Fitting an antibody to elongation factor P

The surface this antibody covered on elongation factor P from Sphingomonadales was a set of strands bordered by loops. Arginines and glutamates dotted it, alongside a stretch of small polar residues and glycine, and a hydrophobic patch of tryptophan and isoleucines. All structures and binding outcomes here were computer predictions, not measurements.

The target: MRKLIALIAVLAASAPAHGLNGGMLKTMPHGRYECALPGDATGPAWTSVPDESFVLSGASSYRSEAGHGTYILKGRNFTFTRGPFKGRNFRRTGNAELQSIEPEGSLGRMICIRVSSTH

The starting antibody Fv: VH: QVQLQQSGPRLVRPSQTLSLTCAISGDSINKEFTFWSWIRQSPSRGLEWLGRTYYADRWNDDYAVSVKSRITVNPDTSRNQFTLQLNSVTPEDTALYYCARRQDTEDSYGWNFDYWGQGTLVTVSS VL: QSALTQPASVSGSPGQSITISCTGTSSDAEYRDPASWYQQHPDKAPKVLLYEVSKRASGVSSRFSGSKSGNTASLTISGLQAEDQADYHCSSLARGFQLVFGGGTKLTVL

Backbone model:
């Protein structure tokens, strides 16, 4: 009885993802994202940080030079959930733009922007 | 429905500060996924993006490398407007200045500008 | 000086098709996706025609189309009309988040 109810609940849980489509979980546009920090007053406007750059693909996958993983996008909050970037958090500031979030929750200075749709 | 109305002086002396205002109607300056830019146009350099301001948990700005040491773009939420301040101007800053909006939508997330101000020709000379 | 090269002028007759090119002049141009195109009539602000290479802005005629091959984006105007006589500018996002514009192309409709 309990196992049959659990199987029915699992099938029902596979039903419509209305809450997910309604803005709870989403994906970012696929492509290559470059990340940069603000530069010095005497130097470039932005200083590239290639070790933070990544490619988004699939439903919620990423790859970087350091390895592969997954992310979630919940509302405007983007979090790497597996792989070498696990635990890094971002605020979605545009449809294909992210701004880092510091460990204490404040908005950071690093910006990541989609620069190519090529995977 | 969205309109960007520019104002400010048309003549500025070398070494002084150029200051222009862009008043927004039909939209809110702190609307999410919306970016407010200044762009100038001159015969020698064509169209040149100068910088932007936008609200995402706080006011943020990004500036072009060519002007970043001299530029400030300031939002004014209470007046629904934003300003350009360009310090230490030279005759090379003589140009037609535009303010412009970028708004990301479900199908539009590129770096493009859908609404522009009327333009202000600023001359920098003695 | 622009990192995107456009021809200074092109011309065509009513009803013809014309193409305006926009070519990156550095390795940074190979990362220029998305590309945008603007139309500018005399004494008017630019008006966006295309974004993300080939997507038309709201209210833009299907006579305007865009494509990209390697380091070159192209704007094609079919069924040329007198009202198409204007300046045309391309733009792209360069490395370091620098938005750059081409030098512009004057289209004359003969």
């Amino acid at each position: 009885m309990r196992k049959l109810i659990a199987l029915i609940a699992v099938l029902a849980a596979s039903a419509p993802a209305h809450g997910l489509n309604g803005g709870m979980l989403k994906t970012m546009p696929h492509g290559r994202y470059e990340c940069a920090l603000p530069g010095d007053a005497t130097g470039p406007a932005w200083t590239s940080v290639p070790d933070e750059s990544f490619v988004l693909s699939g439903a919620s996958s990423y790859r970087s030079e350091a390895g592969h993983g997954t992310y979630i996008l919940k509302g405007r909050n983007f979090t790497f959930t597996r792989g070498p970037f696990k635990g890094r958090n971002f605020r979605r500031t545009g449809n294909a733009e992210l701004q880092s979030i510091e460990p204490e929750g404040s908005l950071g200075r690093m910006i990541c922007i989609r620069v190519s749709s090529t995977h | 429905q969205v309109q960007l109305q520019q104002s400010g002086p048309r003549l500025v002396r070398p070494s002084q500060t150029l200051s222009l205002t862009c008043a927004i109607s039909g939209d809110s300056i702190n609307k999410e996924f919306t970016f407010w830019s200044w762009i100038r146009q001159s015969p020698s350099r064509g169209l040149e993006w100068l910088g932007r301001t936008y609200y995402a948990d706080r006011w943020n700005d990004d500036y072009a490398v060519s002007v970043k040491s001299r530029i400030t773009v300031n939002p004014d939420t209470s007046r629904n407007q934003f300003t350009l301040q360009l310090n230490s101007v030279t005759p090379e800053d003589t140009a037609l200045y535009y303010c412009a909006r970028r708004q990301d939508t479900e199908d539009s997330y590129g770096w493009n500008f859908d609404y522009w101000g009327q333009g202000t020709l600023v001359t920098v000379s003695s | 000086q622009s990192a995107l090269t456009q021809p200074a002028s092109v011309s065509g007759s009513p009803g013809q098709s014309i193409t305006i090119s926009c070519t990156g002049t550095s390795s940074d141009a190979e990362y220029r996706d998305p590309a945008s195109w603007y139309q500018q009539h005399p004494d008017k602000a630019p008006k966006v025609l295309l974004y993300e290479v080939s997507k038309r802005a709201s209210g833009v005629s299907s006579r305007f189309s865009g494509s990209k091959s390697g380091n070159t984006a192209s704007l094609t105007i079919s069924g040329l009309q007198a009202e198409d006589q204007a300046d045309y500018h391309c733009s792209s996002l360069a490395r370091g988040f620098q938005l750059v514009f081409g030098g512009g192309t004057k289209l004359t409709v003969l």

H: and L: mark the antibody's heavy and light chains, and residues without a prefix belong to the target. Numbering runs sequentially along each chain. Each mutant was made from the best design so far, called the parent.

With H:F33W in CDR-H1 and H:R58L in CDR-H2, predicted binding came out far weaker than for the parent. H:F33 had rested on the target from R92 to N95, and H:R58 against L107. The mutant could not be placed reliably, leaving no new contacts to read. Tryptophan may have been too bulky, but either mutation could have been responsible.

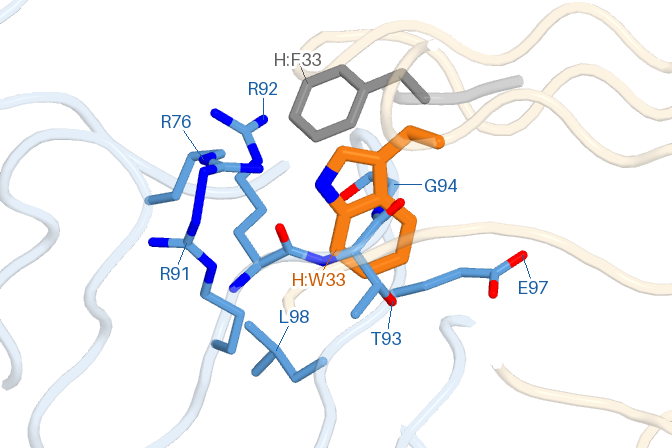
H:F33W laid onto the parent's pose near R92, T93 and G94, with the old side chain gray, the new one orange and target residues blue. Only one of the repeated predictions is pictured each time, with dashes for its possible hydrogen bonds; a bond that most other predictions lack is treated as absent in the text.

The H:E32W change in CDR-H1 seemed to help predicted binding, and this mutant became the parent. Glutamate had formed a salt bridge with R76, whereas tryptophan lay against both R76 and R91. Aromatic rings pair well with the flat ends of arginines, which probably outweighed the lost charge pair.

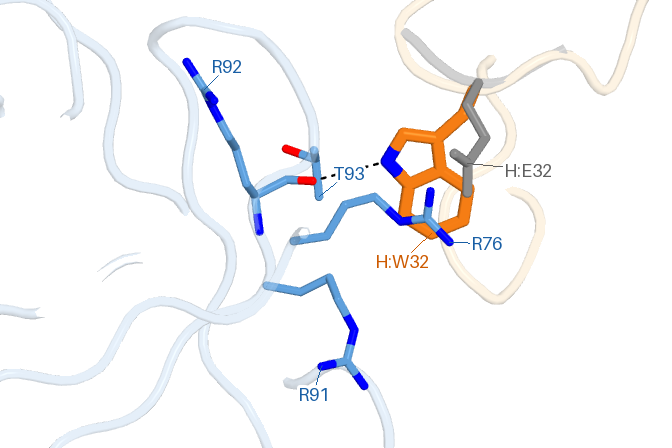
H:E32W beside R76 and R91.

After H:F35T in CDR-H1 and H:S108Y in CDR-H3, the antibody was predicted to hold the target more loosely than the parent did. H:F35 had touched G94, and the backbone of H:S108 had hydrogen-bonded to N95. Neither replacement kept a lasting contact, and L:R32 also left V115. Any of these losses could have mattered.

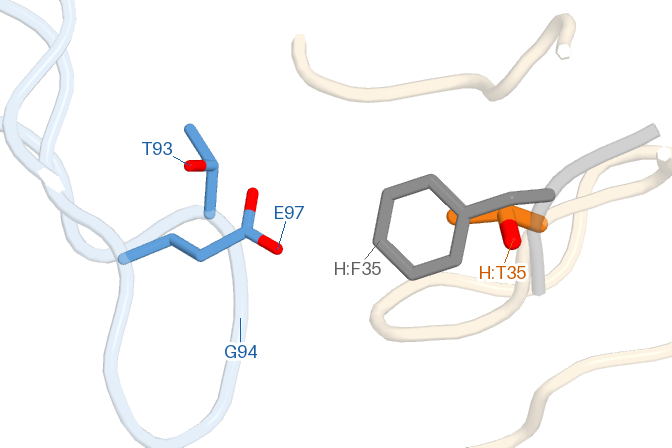
H:F35T near T93, G94 and E97.

With H:Y109D in CDR-H3 and L:L93I in CDR-L3, computed binding was weaker than the parent's. Tyrosine had nestled among P29, N95, A96 and R114, while aspartate offered only a salt bridge to R114. Isoleucine also lost the leucine's contact with I113. The new charge pair apparently could not replace so much packing.

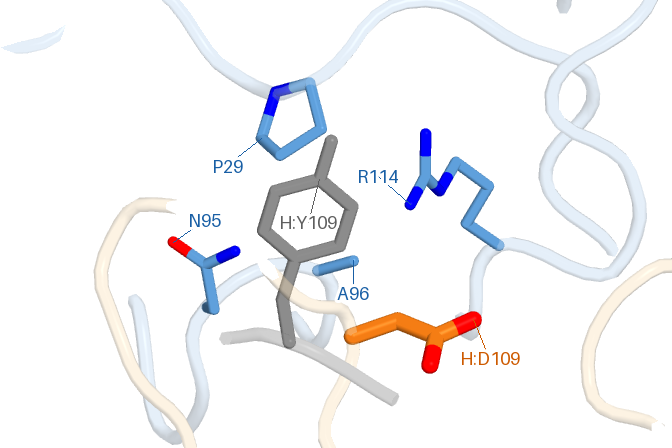
H:Y109D among P29, N95, A96 and R114.

The H:F33T and H:F35N changes in CDR-H1 seemed to hurt predicted binding badly. The two rings had together covered R92 through N95, and neither small polar replacement stayed in contact. H:W32 shifted from R91 onto R92, T93 and G94, while H:R58 and H:S108 lost hydrogen bonds. The tryptophan seemed a poor substitute for the missing rings.

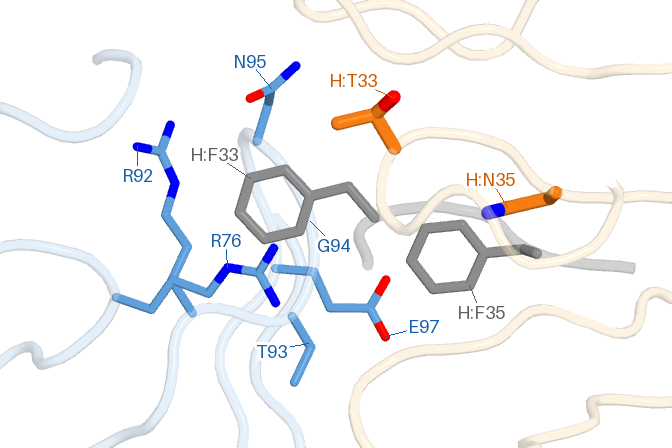
H:F33T and H:F35N along R92, T93, G94 and N95.

After H:D57S in CDR-H2 and L:F97L in CDR-L3, the modelled hold was looser than the parent's. Serine reduced a salt bridge with R91 to a hydrogen bond and no longer touched L107. Leucine kept W46, I111 and I113 but missed E34, C35 and A36, which phenylalanine had reached. Lost charge, lost coverage or both could explain the result.

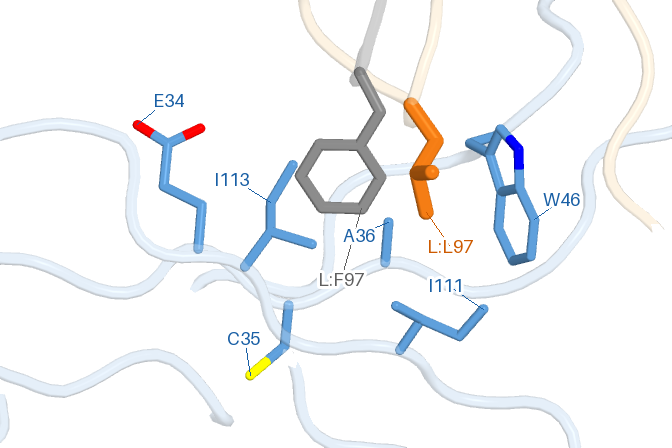
L:F97L with E34, A36, W46, I111 and I113.

With H:R58F in CDR-H2 and H:T105N in CDR-H3, predicted binding fell below the parent's. Phenylalanine still leaned on L107 but could not reproduce arginine's hydrogen bond to its backbone. H:N105 kept the main-chain bond to N95, and elsewhere L:F97 lost C35. The missing arginine bond was a plausible cause, though the mutations were not tested separately.

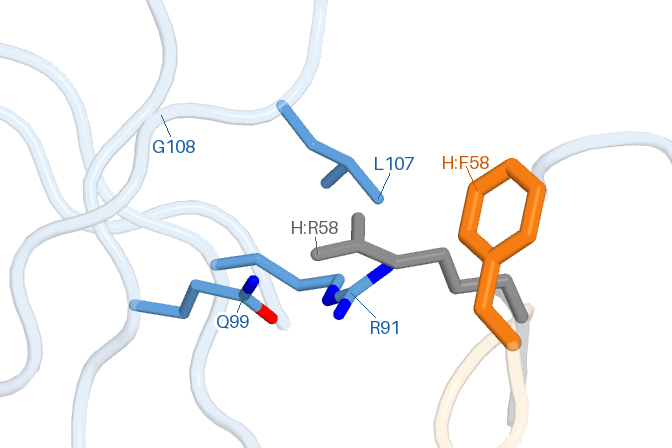
H:R58F beside L107 and G108.

The L:D33F change in CDR-L1 appeared to hurt modelled binding severely. Aspartate had hydrogen-bonded to both the side chain and backbone of S117. Phenylalanine only grazed R114, V115 and S116, and L:F97 slipped off E34 and C35. This polar edge probably needed a hydrogen-bond partner more than a hydrophobic ring.

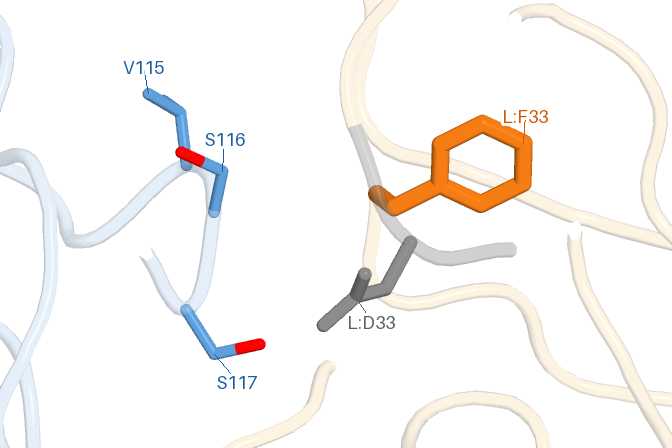
L:D33F next to V115, S116 and S117.

After H:Y54V in CDR-H2, the antibody was expected to hold on far more loosely than the parent. Tyrosine had hydrogen-bonded to Q99, and the mutant gave no dependable bound structure. Valine, short and nonpolar, presumably lacked both the reach and the chemistry for this spot.

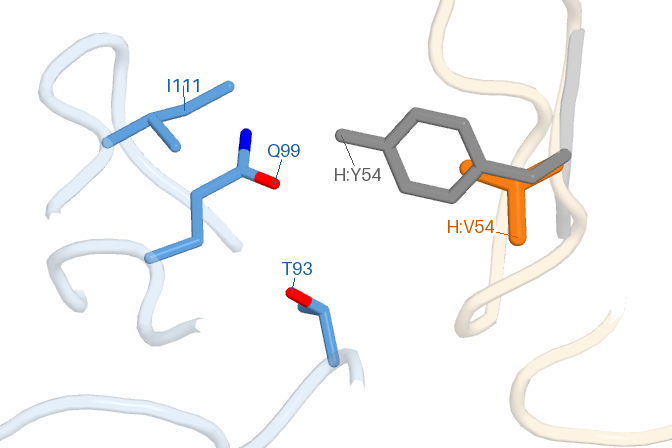
H:Y54V laid onto the parent's pose near T93, Q99 and I111.

With H:D57W, computed binding came out far weaker than for the parent. This CDR-H2 aspartate had paired with R91 and touched L107, but the mutant's placement was uncertain. Like serine earlier, tryptophan removed the negative charge, and its bulk may also have crowded the site.

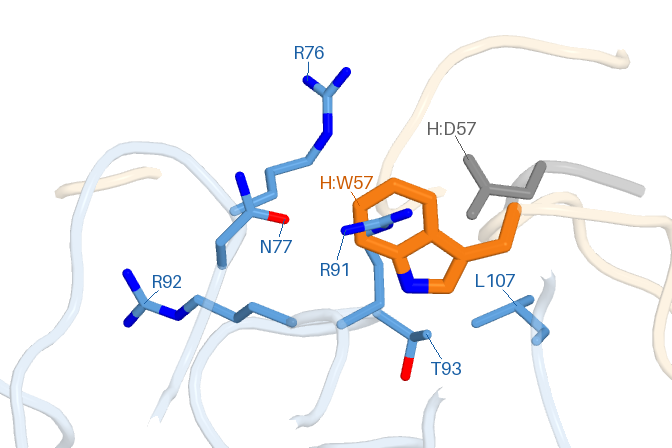
H:D57W laid onto the parent's pose near R91, T93 and L107.

The H:F33K and H:S108N changes, in CDR-H1 and CDR-H3, seemed to hurt predicted binding. Lysine touched and hydrogen-bonded to N95, but gave up the ring's broad coverage and brought a positive charge near R92. H:N108 lost the backbone bond to N95, and H:W32 left R91. A new hydrogen bond from H:R58 to the G108 backbone and a salt bridge from L:E52 to R114 apparently did not compensate.

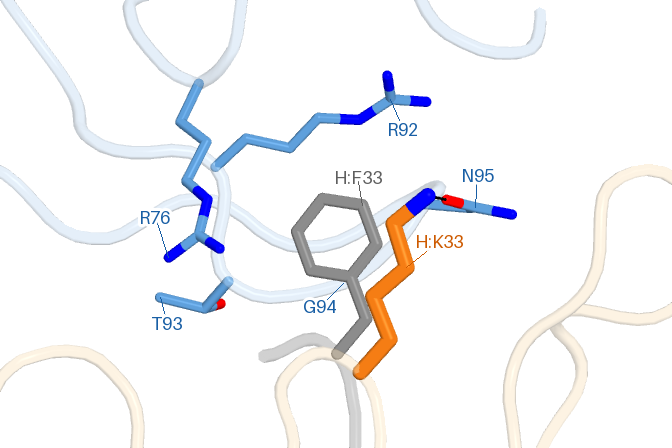
H:F33K near R92, T93, G94 and N95.

After H:Y54Q and H:N60Q in CDR-H2, the antibody was predicted to hold on more tightly than the parent, and both mutations were carried forward. H:Q54 traded tyrosine's hydrogen bond to Q99 for one to the T93 backbone, while H:Q60 preserved asparagine's bond to Q99. In the framework, H:D62 gained a hydrogen bond to W46 and H:V65 met P44, although L:F97 lost C35. Set beside the valine result, this suggested that H:54 suited a long, hydrogen-bonding side chain, but the credit belonged to the pair.

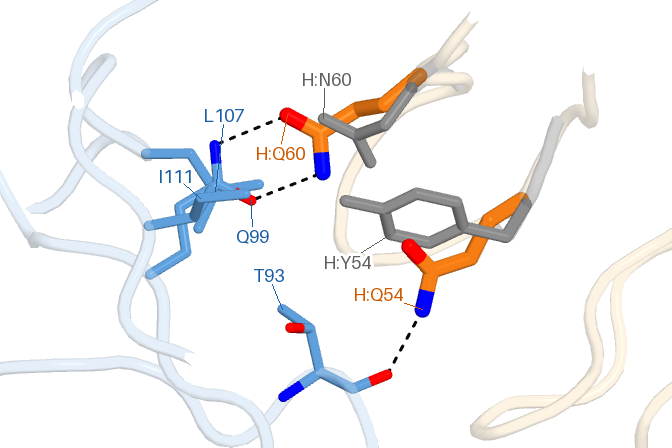
H:Y54Q and H:N60Q near T93 and Q99.

With H:R52L in CDR-H2, modelled binding was weaker than for the new parent. Neither the parent's arginine nor the leucine touched the target consistently, so direct contacts did not explain this. H:R52 had paired with E97 in the starting design, and its charge may still have helped from a distance.

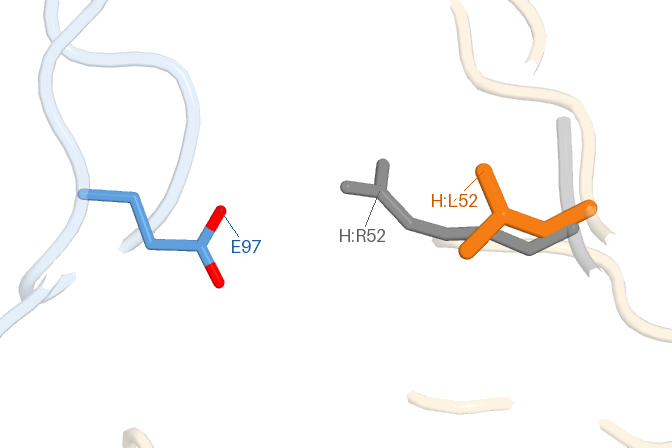
H:R52L with the target's E97.

The L:P34N change in CDR-L1 seemed to help predicted binding and was kept. Proline had made no lasting contact, whereas asparagine hydrogen-bonded to the V115 backbone. Nearby, L:E30 gained packing and a hydrogen bond with S116, and L:Y31 bonded to E34. Removing the rigid proline may have let the loop settle against the target.

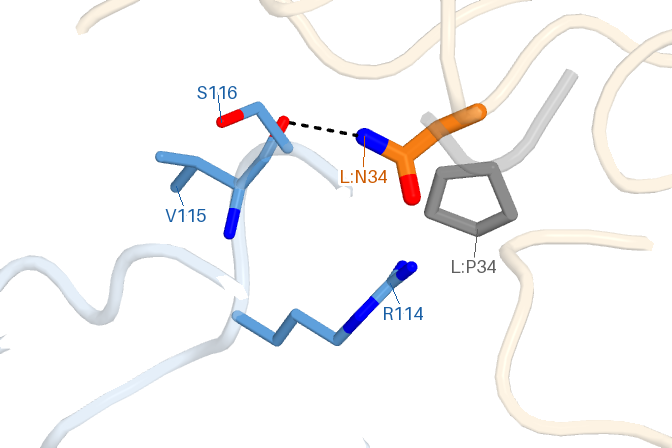
L:P34N beside R114, V115 and S116.

The best design combined H:E32W, H:Y54Q, H:N60Q and L:P34N. Its predicted binding was far better than the starting antibody's, and its interface was modelled with confidence.

Its sequence: VH: QVQLQQSGPRLVRPSQTLSLTCAISGDSINKWFTFWSWIRQSPSRGLEWLGRTQYADRWQDDYAVSVKSRITVNPDTSRNQFTLQLNSVTPEDTALYYCARRQDTEDSYGWNFDYWGQGTLVTVSS VL: QSALTQPASVSGSPGQSITISCTGTSSDAEYRDNASWYQQHPDKAPKVLLYEVSKRASGVSSRFSGSKSGNTASLTISGLQAEDQADYHCSSLARGFQLVFGGGTKLTVL

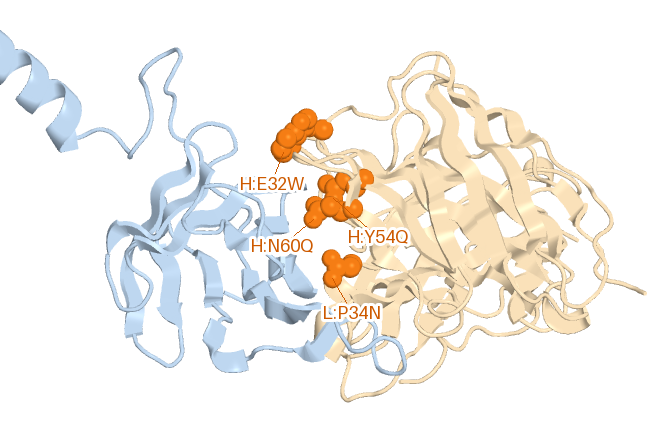
The whole final complex, with the target pale blue, the antibody pale orange and side chains that differ from the start as orange spheres.

The predictions favored a binder with aromatic side chains in specific places: H:W32 against R76 and R91, H:F33 over R92 to G94, H:Y109 among P29, N95, A96 and R114, and L:F97 on the patch around W46, I111 and I113. Of these, only H:W32 was tested on its own.

Around those rings, they favored polar groups, often aimed at the target's backbone: H:Q54 at T93, H:R58 at L107, L:N34 at V115 and L:D33 at S117. They also favored a negative charge at H:57 facing R91, an amide at H:60 facing Q99, and keeping arginine at H:52. The things to avoid were hydrophobic replacements at H:52, H:54, H:57 and L:33 and, on the less certain evidence of paired mutations, replacing H:R58 or H:S108 or giving up the existing rings at H:33, H:35, H:109 and L:97.